# Interface Edits in a Minibinder Against a HicB-like Antitoxin

The target is a bacterial protein containing a HicB-like antitoxin domain.

Target sequence: MSDQFSYPVKLTKQKEGGYLVQFPDLAEAITQGENLEDALNEAMDCLEEAIAHRMAKKLDIPMPSQRKRCKYITLSTTFAVKTALYLAMREKKLNNTSLARKLGCNEKEIRRLLDPHYNSKLPRIEEALNKLGKKLEVHVVSF

Starting minibinder sequence: MSKEEKFVKLSEKPSLKIEYLKGDKARFIFEFEGKLYIFNVRPKFNIEVILKALEKKNKKLSKSLLKILKFRFEEVKKELQ

Predicted starting complex, target first:
């Protein structure tokens, strides 16, 4: 499904101008923007940081809900593939040590692959996903 | 004594981390009763908007705790100026 990493965002216009930003699926992710464009940029940062914190705390990351008449915030590609790896590990109930064994590397490299702020090589992430029975498919769309 | 120690005395281990970001921004990472809240603030933001949204999501957030968050925002606002 192409919207696996696109979360609905609730934008509430404020009297004084600007928008309150909330994510129905991630209650902790709250921010503001001075205008619509600013709010969407702040929403992206807020969403990604909330997901990064959930990954760091080894918590579940909820699937995006589908909501009518909502804008959607799509994770950046780097965040999305690392989130996919994290979710695949949780599905298989693997920890960093067991994934490191499957990849023939050390646990530090696994921590880097799962750190969305670390620049990892895409082929390495793809290899990790393949070892977990997952295949990345890329879809480019117009909007 | 740190402000986090005072929170532990009044409620179970609230914590607030403030990260200064590029572009006159700061990020509040607030944990209360096992729930995490992450919000970005800038000097021109109306913090009451975020505080009202937090209060609606968690009725256990006392008015005094919300005042502490507002106070910390005013401090951050001065530091960003």
């Amino acid at each position: 499904m192409s919207d696996q990493f696109s979360y609905p965002v609730k934008l509430t216009k404020q009297k004084e101008g600007g928008y309150l930003v909330q994510f129905p699926d991630l209650a902790e992710a709250i921010t503001q923007g001075e205008n619509l464009e600013d709010a969407l940029n702040e929403a992206m940062d807020c969403l990604e940081e909330a997901i990064a914190h959930r990954m760091a705390k080894k918590l579940d990351i909820p699937m995006p809900s589908q909501r009518k008449r909502c804008k959607y915030i799509t994770l950046s590609t780097t965040f999305a593939v690392k989130t996919a790896l994290y979710l695949a590990m949780r599905e298989k109930k693997l920890n960093n040590t067991s994934l490191a064994r499957k990849l023939g590397c050390n646990e530090k490299e696994i921590r880097r692959l799962l750190d969305p702020h670390y620049n990892s090589k895409l082929p390495r992430i793809e290899e990790a996903l393949n070892k977990l029975g997952k295949k990345l498919e890329v879809h480019v769309v117009s909007f | 004594m740190s402000k986090e120690e005072k929170f532990v005395k009044l409620s179970e281990k609230p914590s607030l981390k403030i990260e200064y970001l590029k572009g006159d921004k700061a990020r509040f990472i607030f944990e209360f009763e096992g729930k995490l809240y992450i919000f970005n603030v800038r000097p021109k933001f109306n913090i009451e908007v975020i505080l009202k949204a937090l209060e609606k999501k968690n009725k256990k957030l006392s008015k005094s705790l919300l005042k502490i968050l507002k106070f910390r925002f005013e401090e951050v606002k001065k530091e960003l100026q």

All structures and changes in binding described here are computed predictions, not laboratory measurements.

## The binder's sheet and second helix

The first step, E31D/L36K/I38V/F45D, alters the starting design, which is the initial incumbent. Binder Glu31 forms a salt bridge with target Lys57, Leu36 rests on target His53, and Phe45 covers target Gln32 and Gly33. Ile38, in the binder's third strand, pairs its backbone with target Glu28 and Ile30 while contacting Glu49, Ala50 and His53. For this variant, the interface is predicted to bind far worse. No reliable bound arrangement emerges. Reduced nonpolar contact around His53 may contribute, but the edits cannot be separated.

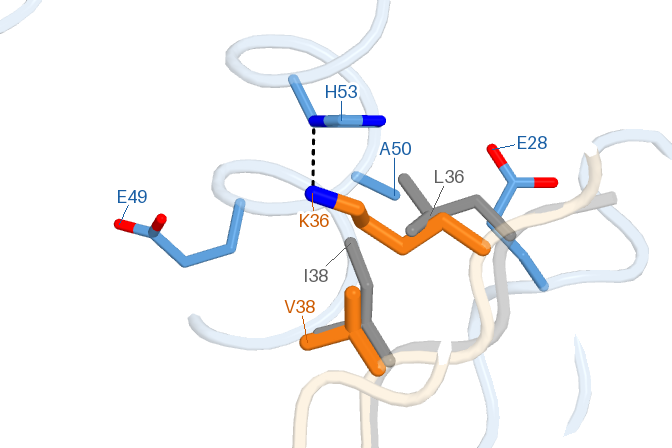
I38V and L36K near target Glu28, Glu49, Ala50 and His53, with old side chains in gray, new ones in orange and target residues in blue. Each close-up shows one of several predicted models, with close polar atoms joined by dashes; some don't hold up in repeat predictions, and the text doesn't count them.

E31M/I50M replaces the same glutamate along with Ile50, which lies against target Ile30 and Gln32 from the binder's second helix. Compared with the incumbent, the variant is expected to bind more weakly. Met31 finds no lasting partner, and although Met50 additionally reaches target Thr31, binder Ile38 loses its backbone bond to Ile30. The longer methionine may disturb the neighboring strand pairing.

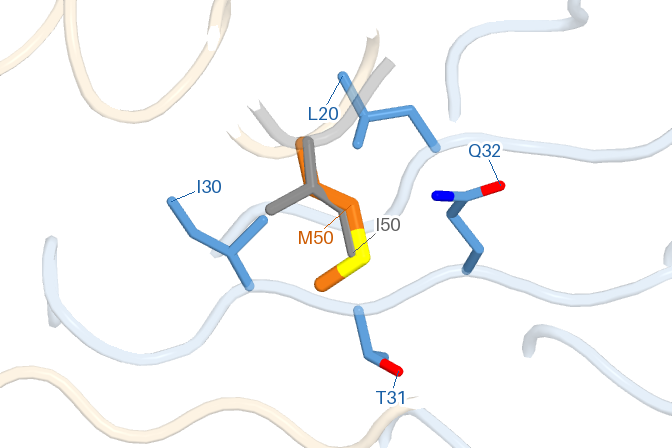
I50M among target Leu20, Ile30, Thr31 and Gln32.

V49T/A53N edits the same helix, where Val49 touches target Gln14, Leu20 and Gln32, and Ala53 also meets Leu20. Against the target, this form performs worse than the incumbent in prediction. Its placement is uncertain, but polar groups plausibly suit Leu20 poorly, since a leucine side chain cannot replace their hydrogen bonds to water.

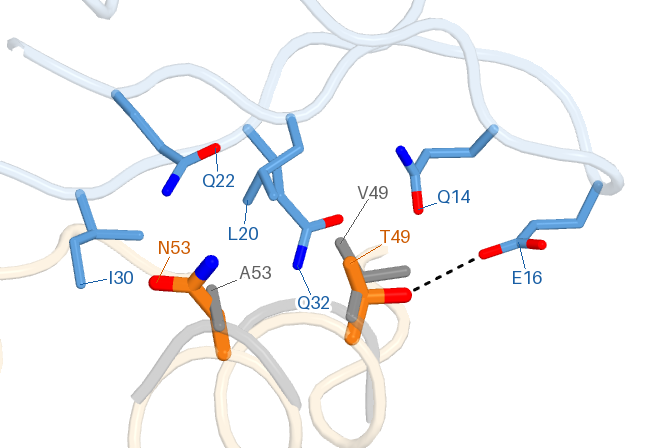
V49T and A53N near target Gln14, Leu20, Ile30 and Gln32.

R27E/E31L changes two charged residues of the second strand: Arg27, salt-bridged to target Asp45 and Glu49, and Glu31, paired with target Lys57. Where these edits are made, predicted affinity falls sharply. The complex is left poorly defined, with repulsion between the new Glu27 and the target's acidic helix a likely cause.

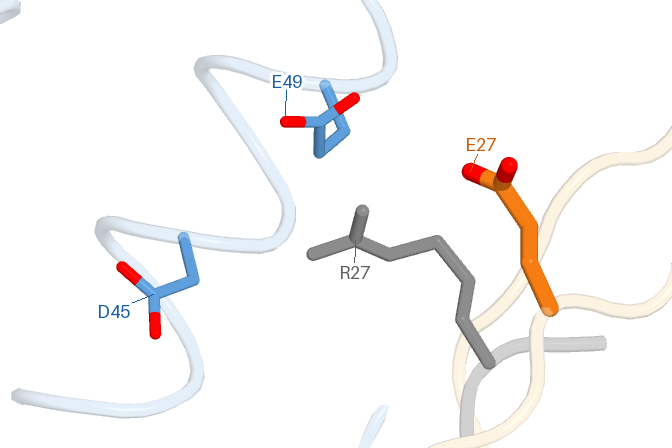
R27E opposite target Asp45 and Glu49.

E31Y/F39L/F45T/V49T again replaces Glu31, together with Phe39, which grazes target Ile30, and Phe45 and Val49, which both contact target Gln32. Swapped into the incumbent, the set severely impairs modelled binding. No dependable structure is available to explain the loss, and the starting design remains the incumbent.

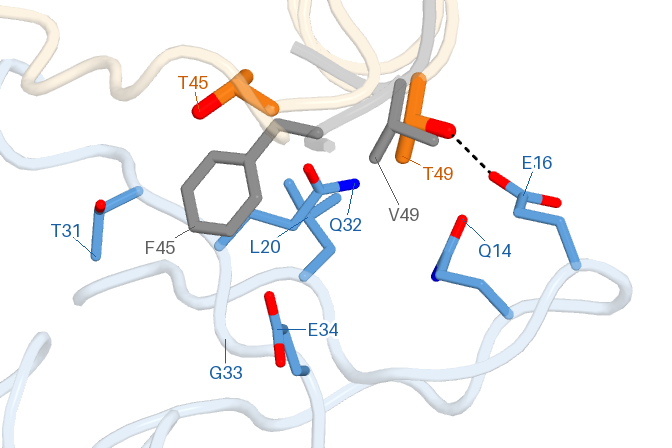
V49T and F45T near target Gln14, Leu20, Gln32 and Gly33.

I29Y/L36V/F39L/F45T combines the same two phenylalanine edits with changes to Ile29 and Leu36, both of which lean on target His53. For this variant, the interface is predicted to bind better, and it becomes the incumbent. Tyr29 and Val36 retain the His53 contact, and the tyrosine adds a hydrogen bond to target Glu49. Leu39 settles against Ile30, while Thr45 only brushes Gln32. Tyrosine may suit its site by offering a ring to the histidine and a hydroxyl to the acid. F39L and F45T are evidently tolerable here, which shifts suspicion for the preceding loss toward E31Y or V49T.

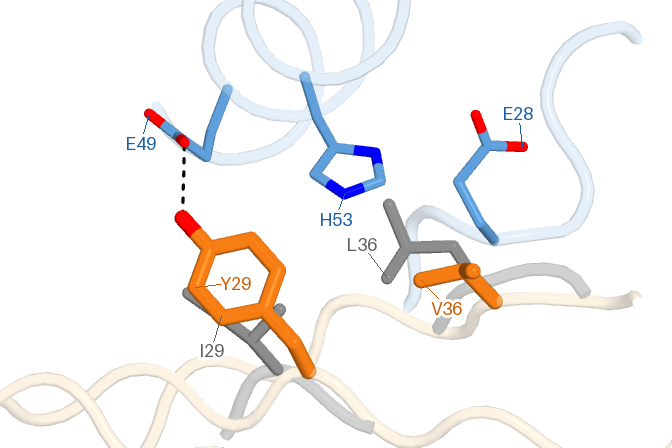
I29Y and L36V beside target Glu28, Glu49 and His53.

## The target's acidic helix and adjoining strand

In K25H/N40I/N46T, the outgoing Lys25 forms salt bridges with target Glu42 and Asp45, Asn40 hydrogen-bonds to Asp45, and the backbone of Asn46 bonds to target Gln32. Relative to the incumbent, the variant is expected to bind much more weakly. It cannot be placed with confidence, perhaps because the acidic helix loses both a positive partner and a hydrogen-bond donor.

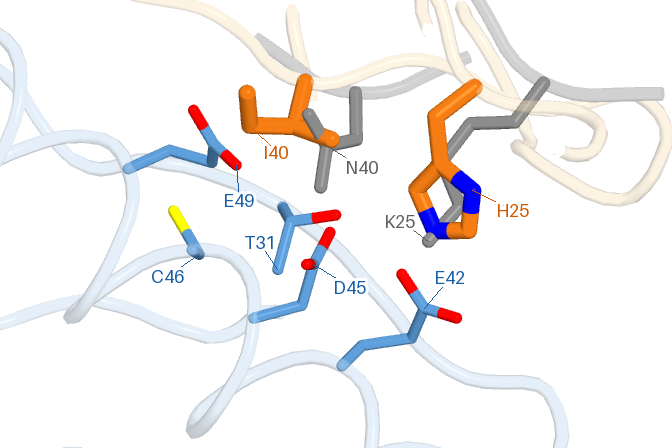
N40I and K25H near target Glu42, Asp45 and Cys46.

N40E/T45Q replaces Asn40, the partner of target Asp45, and Thr45, at the edge of target Gln32. This form performs far worse than the incumbent in prediction. No clear binding mode results, but a carboxylate at binder position 40 would face target Glu42 and Asp45, making repulsion a reasonable inference.

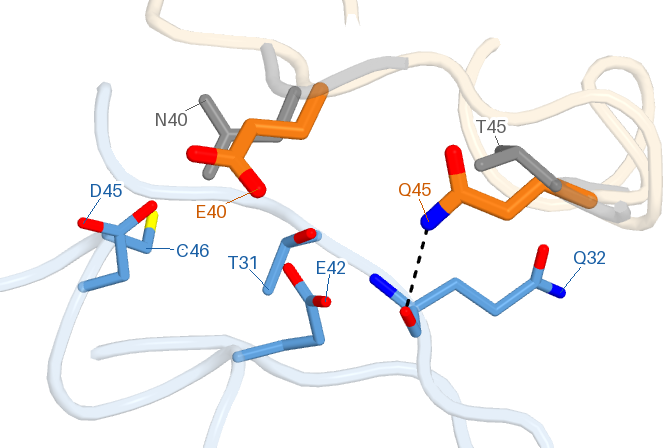
N40E and T45Q near target Gln32, Glu42 and Asp45.

V36I/R42L involves Val36, on target His53, and the loop residue Arg42, which forms salt bridges with target Asp38 and Glu42 and bonds to the backbone of Gln32. With these edits, computed affinity slips. Ile36 still meets His53, but Leu42 scarcely reaches Glu42. The missing arginine contacts probably outweigh a new salt bridge between binder Lys44 and target Glu34.

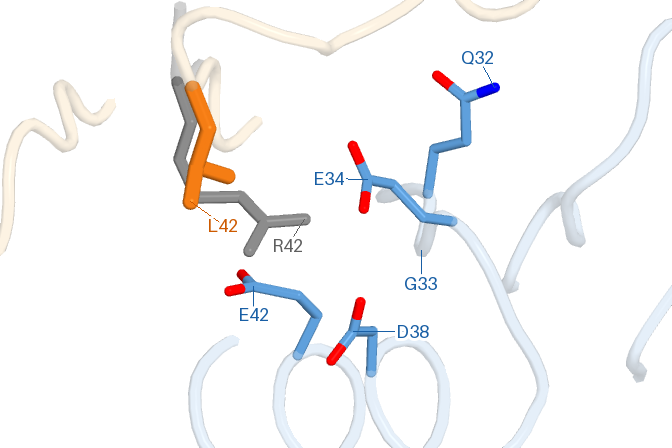
R42L beside target Gln32, Glu34, Asp38 and Glu42.

Y37F/R42E/T45S edits that arginine alongside two marginal contacts: Tyr37, near target Ala27, Glu28 and Ile30, and Thr45, near target Gln32. Introduced into the incumbent, the change greatly impairs predicted binding. The binder finds no well-defined position, consistent with placing a negative charge against target Asp38 and Glu42.

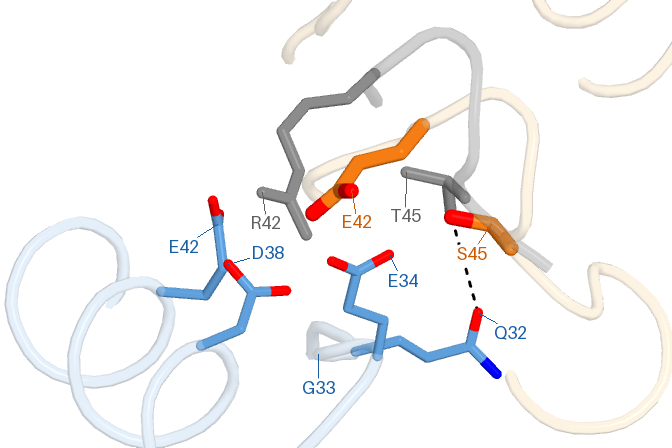
R42E and T45S near target Gln32, Glu34, Asp38 and Glu42.

R27K/I38K/N40D/N46L spans the interface. Arg27 and Asn40 engage target Asp45, Ile38 lies against target Glu28, Glu49, Ala50 and His53, and Asn46 bonds to target Gln32. For this variant, the modelled interface binds far worse. The new contacts are unresolved, although burying a lysine at position 38 and adding an acid at position 40 could each be costly.

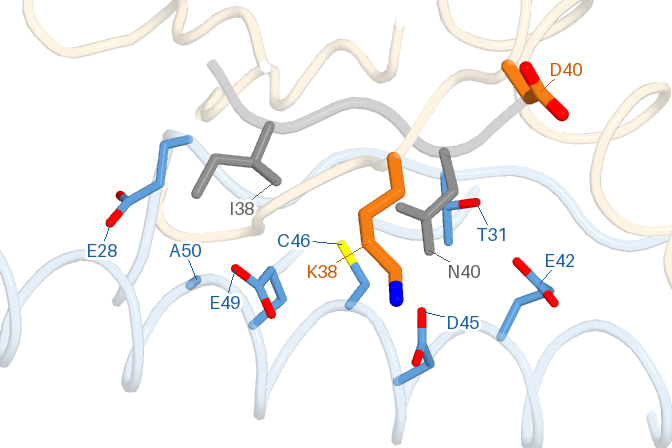
I38K and N40D, with the variant laid onto the earlier design's pose, near target Glu42, Asp45, Glu49 and Ala50.

N40Q/K44T/K77V changes Asn40, bonded to target Asp45, Lys44, resting on target Glu34, and Lys77, which has no stable target contact. Set against the incumbent, the variant is predicted to bind more tightly and is carried forward. Gln40 pairs its backbone with target Ile30, bonds to Thr31 and Glu42, and contacts Cys46. Thr44 hydrogen-bonds to Glu34, while binder Arg27 loses its bridge to Asp45. Glutamine plausibly supplies extra reach while remaining a neutral hydrogen-bond donor, unlike the Ile, Glu and Asp side chains tried here, though its contribution is not isolated.

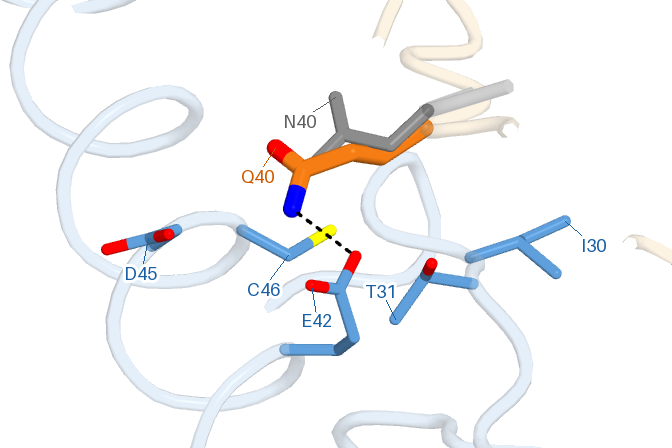
N40Q among target Ile30, Thr31, Glu42, Asp45 and Cys46.

## The Leu20 patch and the periphery

R27I/V49A replaces Arg27, still salt-bridged to target Glu49, and Val49, which contacts target Gln14 and Leu20. This form outperforms the incumbent in prediction and takes its place. Ile27 lies along Glu49, and Ala49 keeps the Gln14 contact. Binder Gln40 gains contacts with the acidic helix and Asn46 bonds to target Glu16, although a few other contacts lapse. The smaller alanine may let the binder seat more favorably, and position 27 evidently does not require a positive charge.

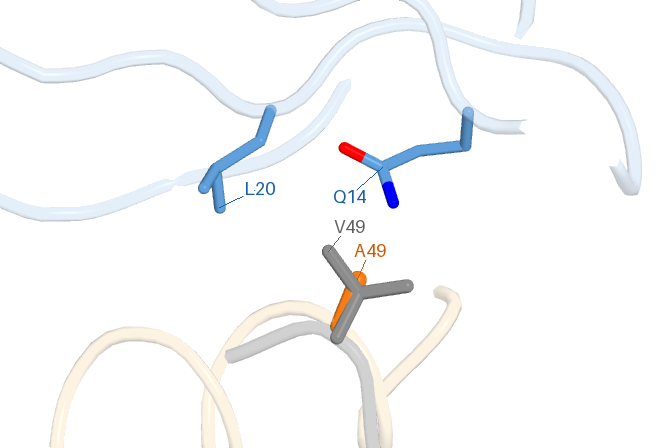
V49A beside target Gln14 and Leu20.

K6E/E31N/K56D/L61M alters residues that lack persistent target contacts, a group that by now includes Glu31. Where these edits are made, predicted affinity climbs, and all four are retained. None of the new residues engages the target, while binder Ala53 gains contact with target Ile30 and Ala49 eases away from target Gln14. These small shifts do not explain the gain.

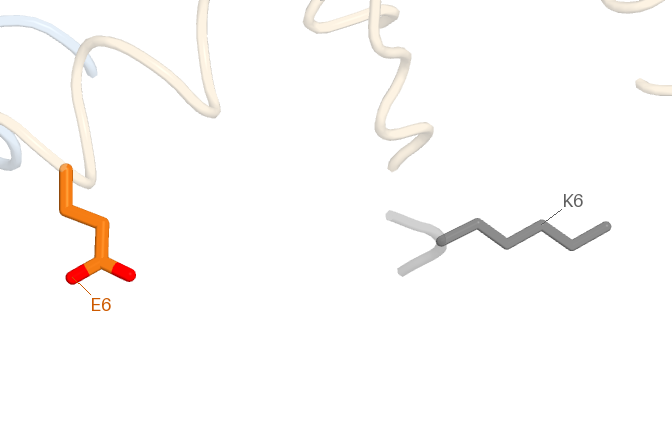
K6E, with the old binder laid onto the new pose and no target residue close enough to draw.

V36Y/N46L/A49S/A53G concerns Val36 on target His53, Asn46 on target Gln32, Ala49 near target Gln14 and Leu20, and Ala53 against target Leu20 and Ile30. Swapped into the incumbent, the set strongly impairs computed binding. Tyr36 adds a hydrogen bond to His53, Leu46 reaches target Glu16 and Ser49 meets Gln14, but Gly53 largely gives up the alanine's packing. That loss, together with glycine's tendency to destabilize helices, may outweigh the additions.

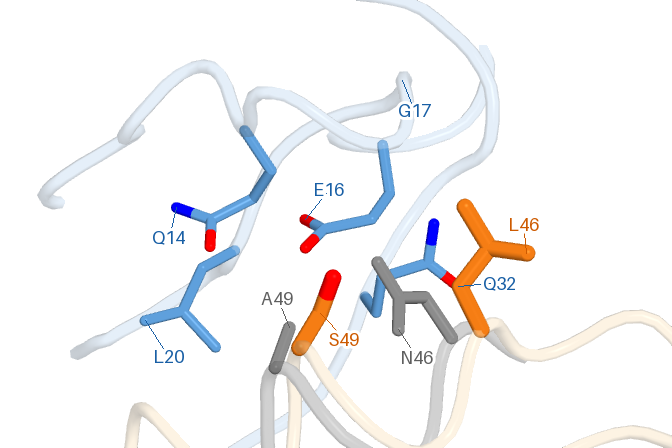
N46L and A49S near target Gln14, Glu16, Leu20 and Gln32.

M1G/K17L changes the binder's first residue and a lysine in its first strand, neither in regular contact with the target. For this variant, the interface is predicted to bind worse. The replacements are equally unengaged, so the contacts offer no explanation.

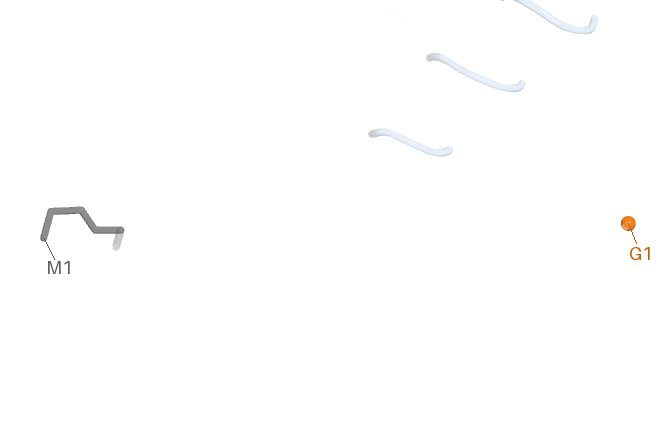
M1G, with the old binder laid onto the new pose and no target residue within drawing range.

In L39F/A49S/A53V/K57R, the outgoing Leu39, Ala53 and Lys57 surround target Ile30, and Ala49 skims target Gln14 and Leu20. Compared with the incumbent, the variant is expected to bind far more weakly. Phe39 stays on Ile30 and Ser49 remains marginal, but Val53 now meets target Leu20 and Gln22, and Arg57 turns to the backbone of target Ala27. Binder Gln40 and Ile50 also lose contacts, suggesting that added bulk disrupts the fit around Ile30.

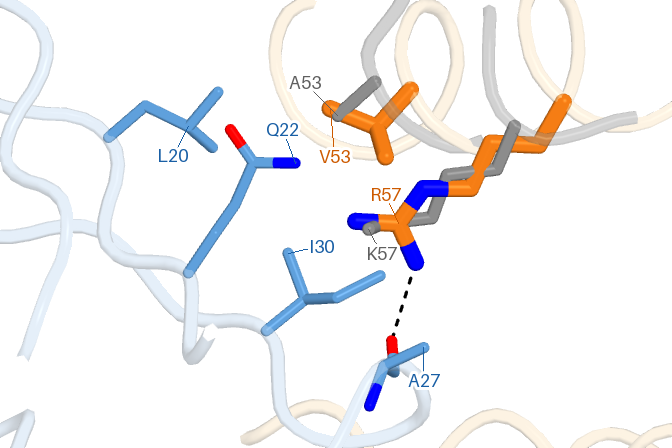
A53V and K57R near target Leu20, Gln22, Ala27 and Ile30.

V8I/R72Y/V76A edits the binder's first and third helices at positions with no sustained target contact. This form performs worse than the incumbent in prediction. The new residues likewise find no partners, and binder Ala53 loses touch with target Ile30. An indirect effect through the binder's fold is possible, but the contacts do not establish one.

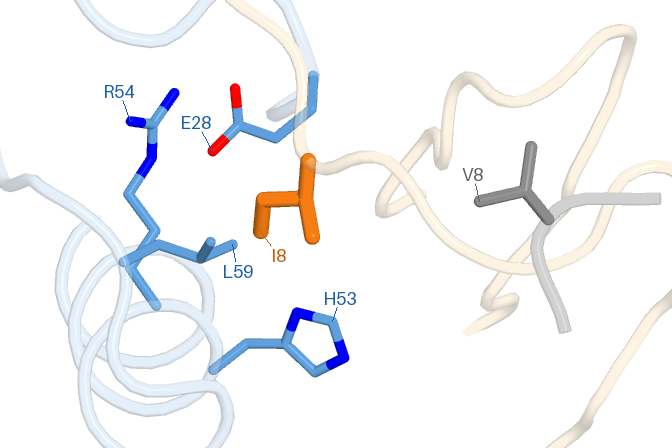
V8I, with the old binder laid onto the new pose, alongside target Glu28, His53, Arg54 and Leu59.

Y37L/A49I/A53L replaces Tyr37, loosely touching target Ala27 and Glu28, and both alanines facing target Leu20. With these edits, modelled affinity drops steeply. Leu37 remains peripheral, while Ile49 and Leu53 both press against Leu20 and its neighbors. However, binder Leu54 and Lys57 leave target Ile30, and Asn46 loses its packing against target Gln32. The larger side chains probably prop the helix away from the target's strand.

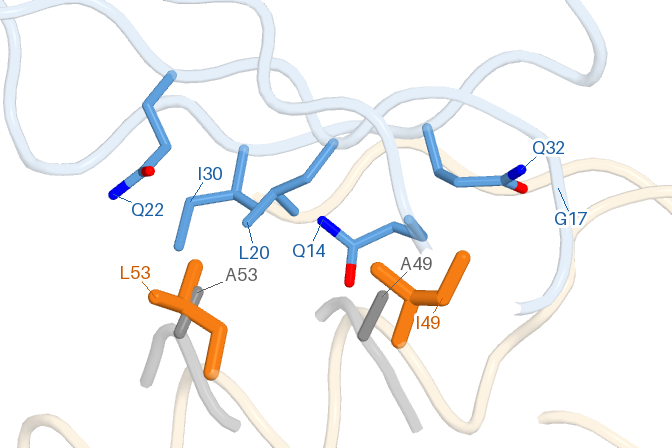
A53L and A49I among target Gln14, Leu20, Gln22, Ile30 and Gln32.

## The interface as a whole

The best design is the incumbent established by K6E/E31N/K56D/L61M. It carries K6E/R27I/I29Y/E31N/L36V/F39L/N40Q/K44T/F45T/V49A/K56D/L61M/K77V and is predicted to bind far better than the starting design, with a confidently modelled interface.

Final sequence: MSKEEEFVKLSEKPSLKIEYLKGDKAIFYFNFEGKVYILQVRPTTNIEAILKALEDKNKKMSKSLLKILKFRFEEVVKELQ

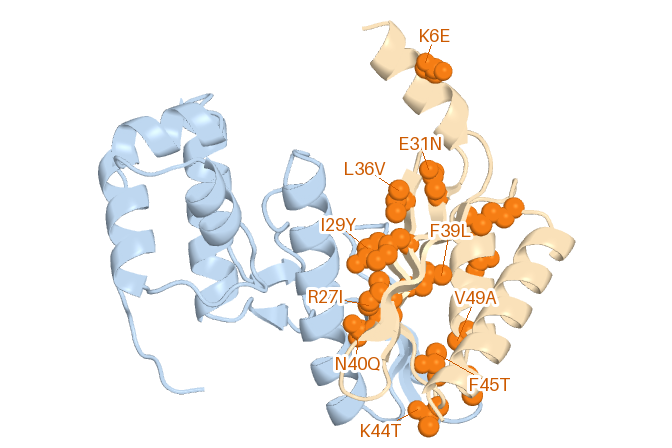
The final complex, with the target in pale blue, the binder in pale orange and side chains that differ from the start as orange spheres.

The predictions favor a binder that pairs a strand with the backbone of target Glu28 and Ile30, here through Ile38 and Gln40, and encloses that pairing with nonpolar contacts. Binder Leu39, Ile50, Ala53, Leu54 and Lys57 gather around target Ile30, while Ile27, Tyr29, Val36 and Ile38 cover the target helix at Glu49 and His53.

Along the target's acidic surface, they favor positive charges and neutral hydrogen-bond donors: Lys25 for target Glu42 and Asp45, Arg42 for target Asp38 and Glu42, Gln40 for target Glu42, and Thr44 for target Glu34. Nearby, the backbone of binder Asn46 holds target Gln32. Opposite target Leu20, alanine is the preferred choice among those tried at binder positions 49 and 53.

The predictions disfavor acids at binder positions 27, 40 and 42, a charge at 38, removal of Arg42, and polar or bulky residues at 49 and 53, as well as glycine at 53. Because every step combines several edits, each of these preferences remains an inference.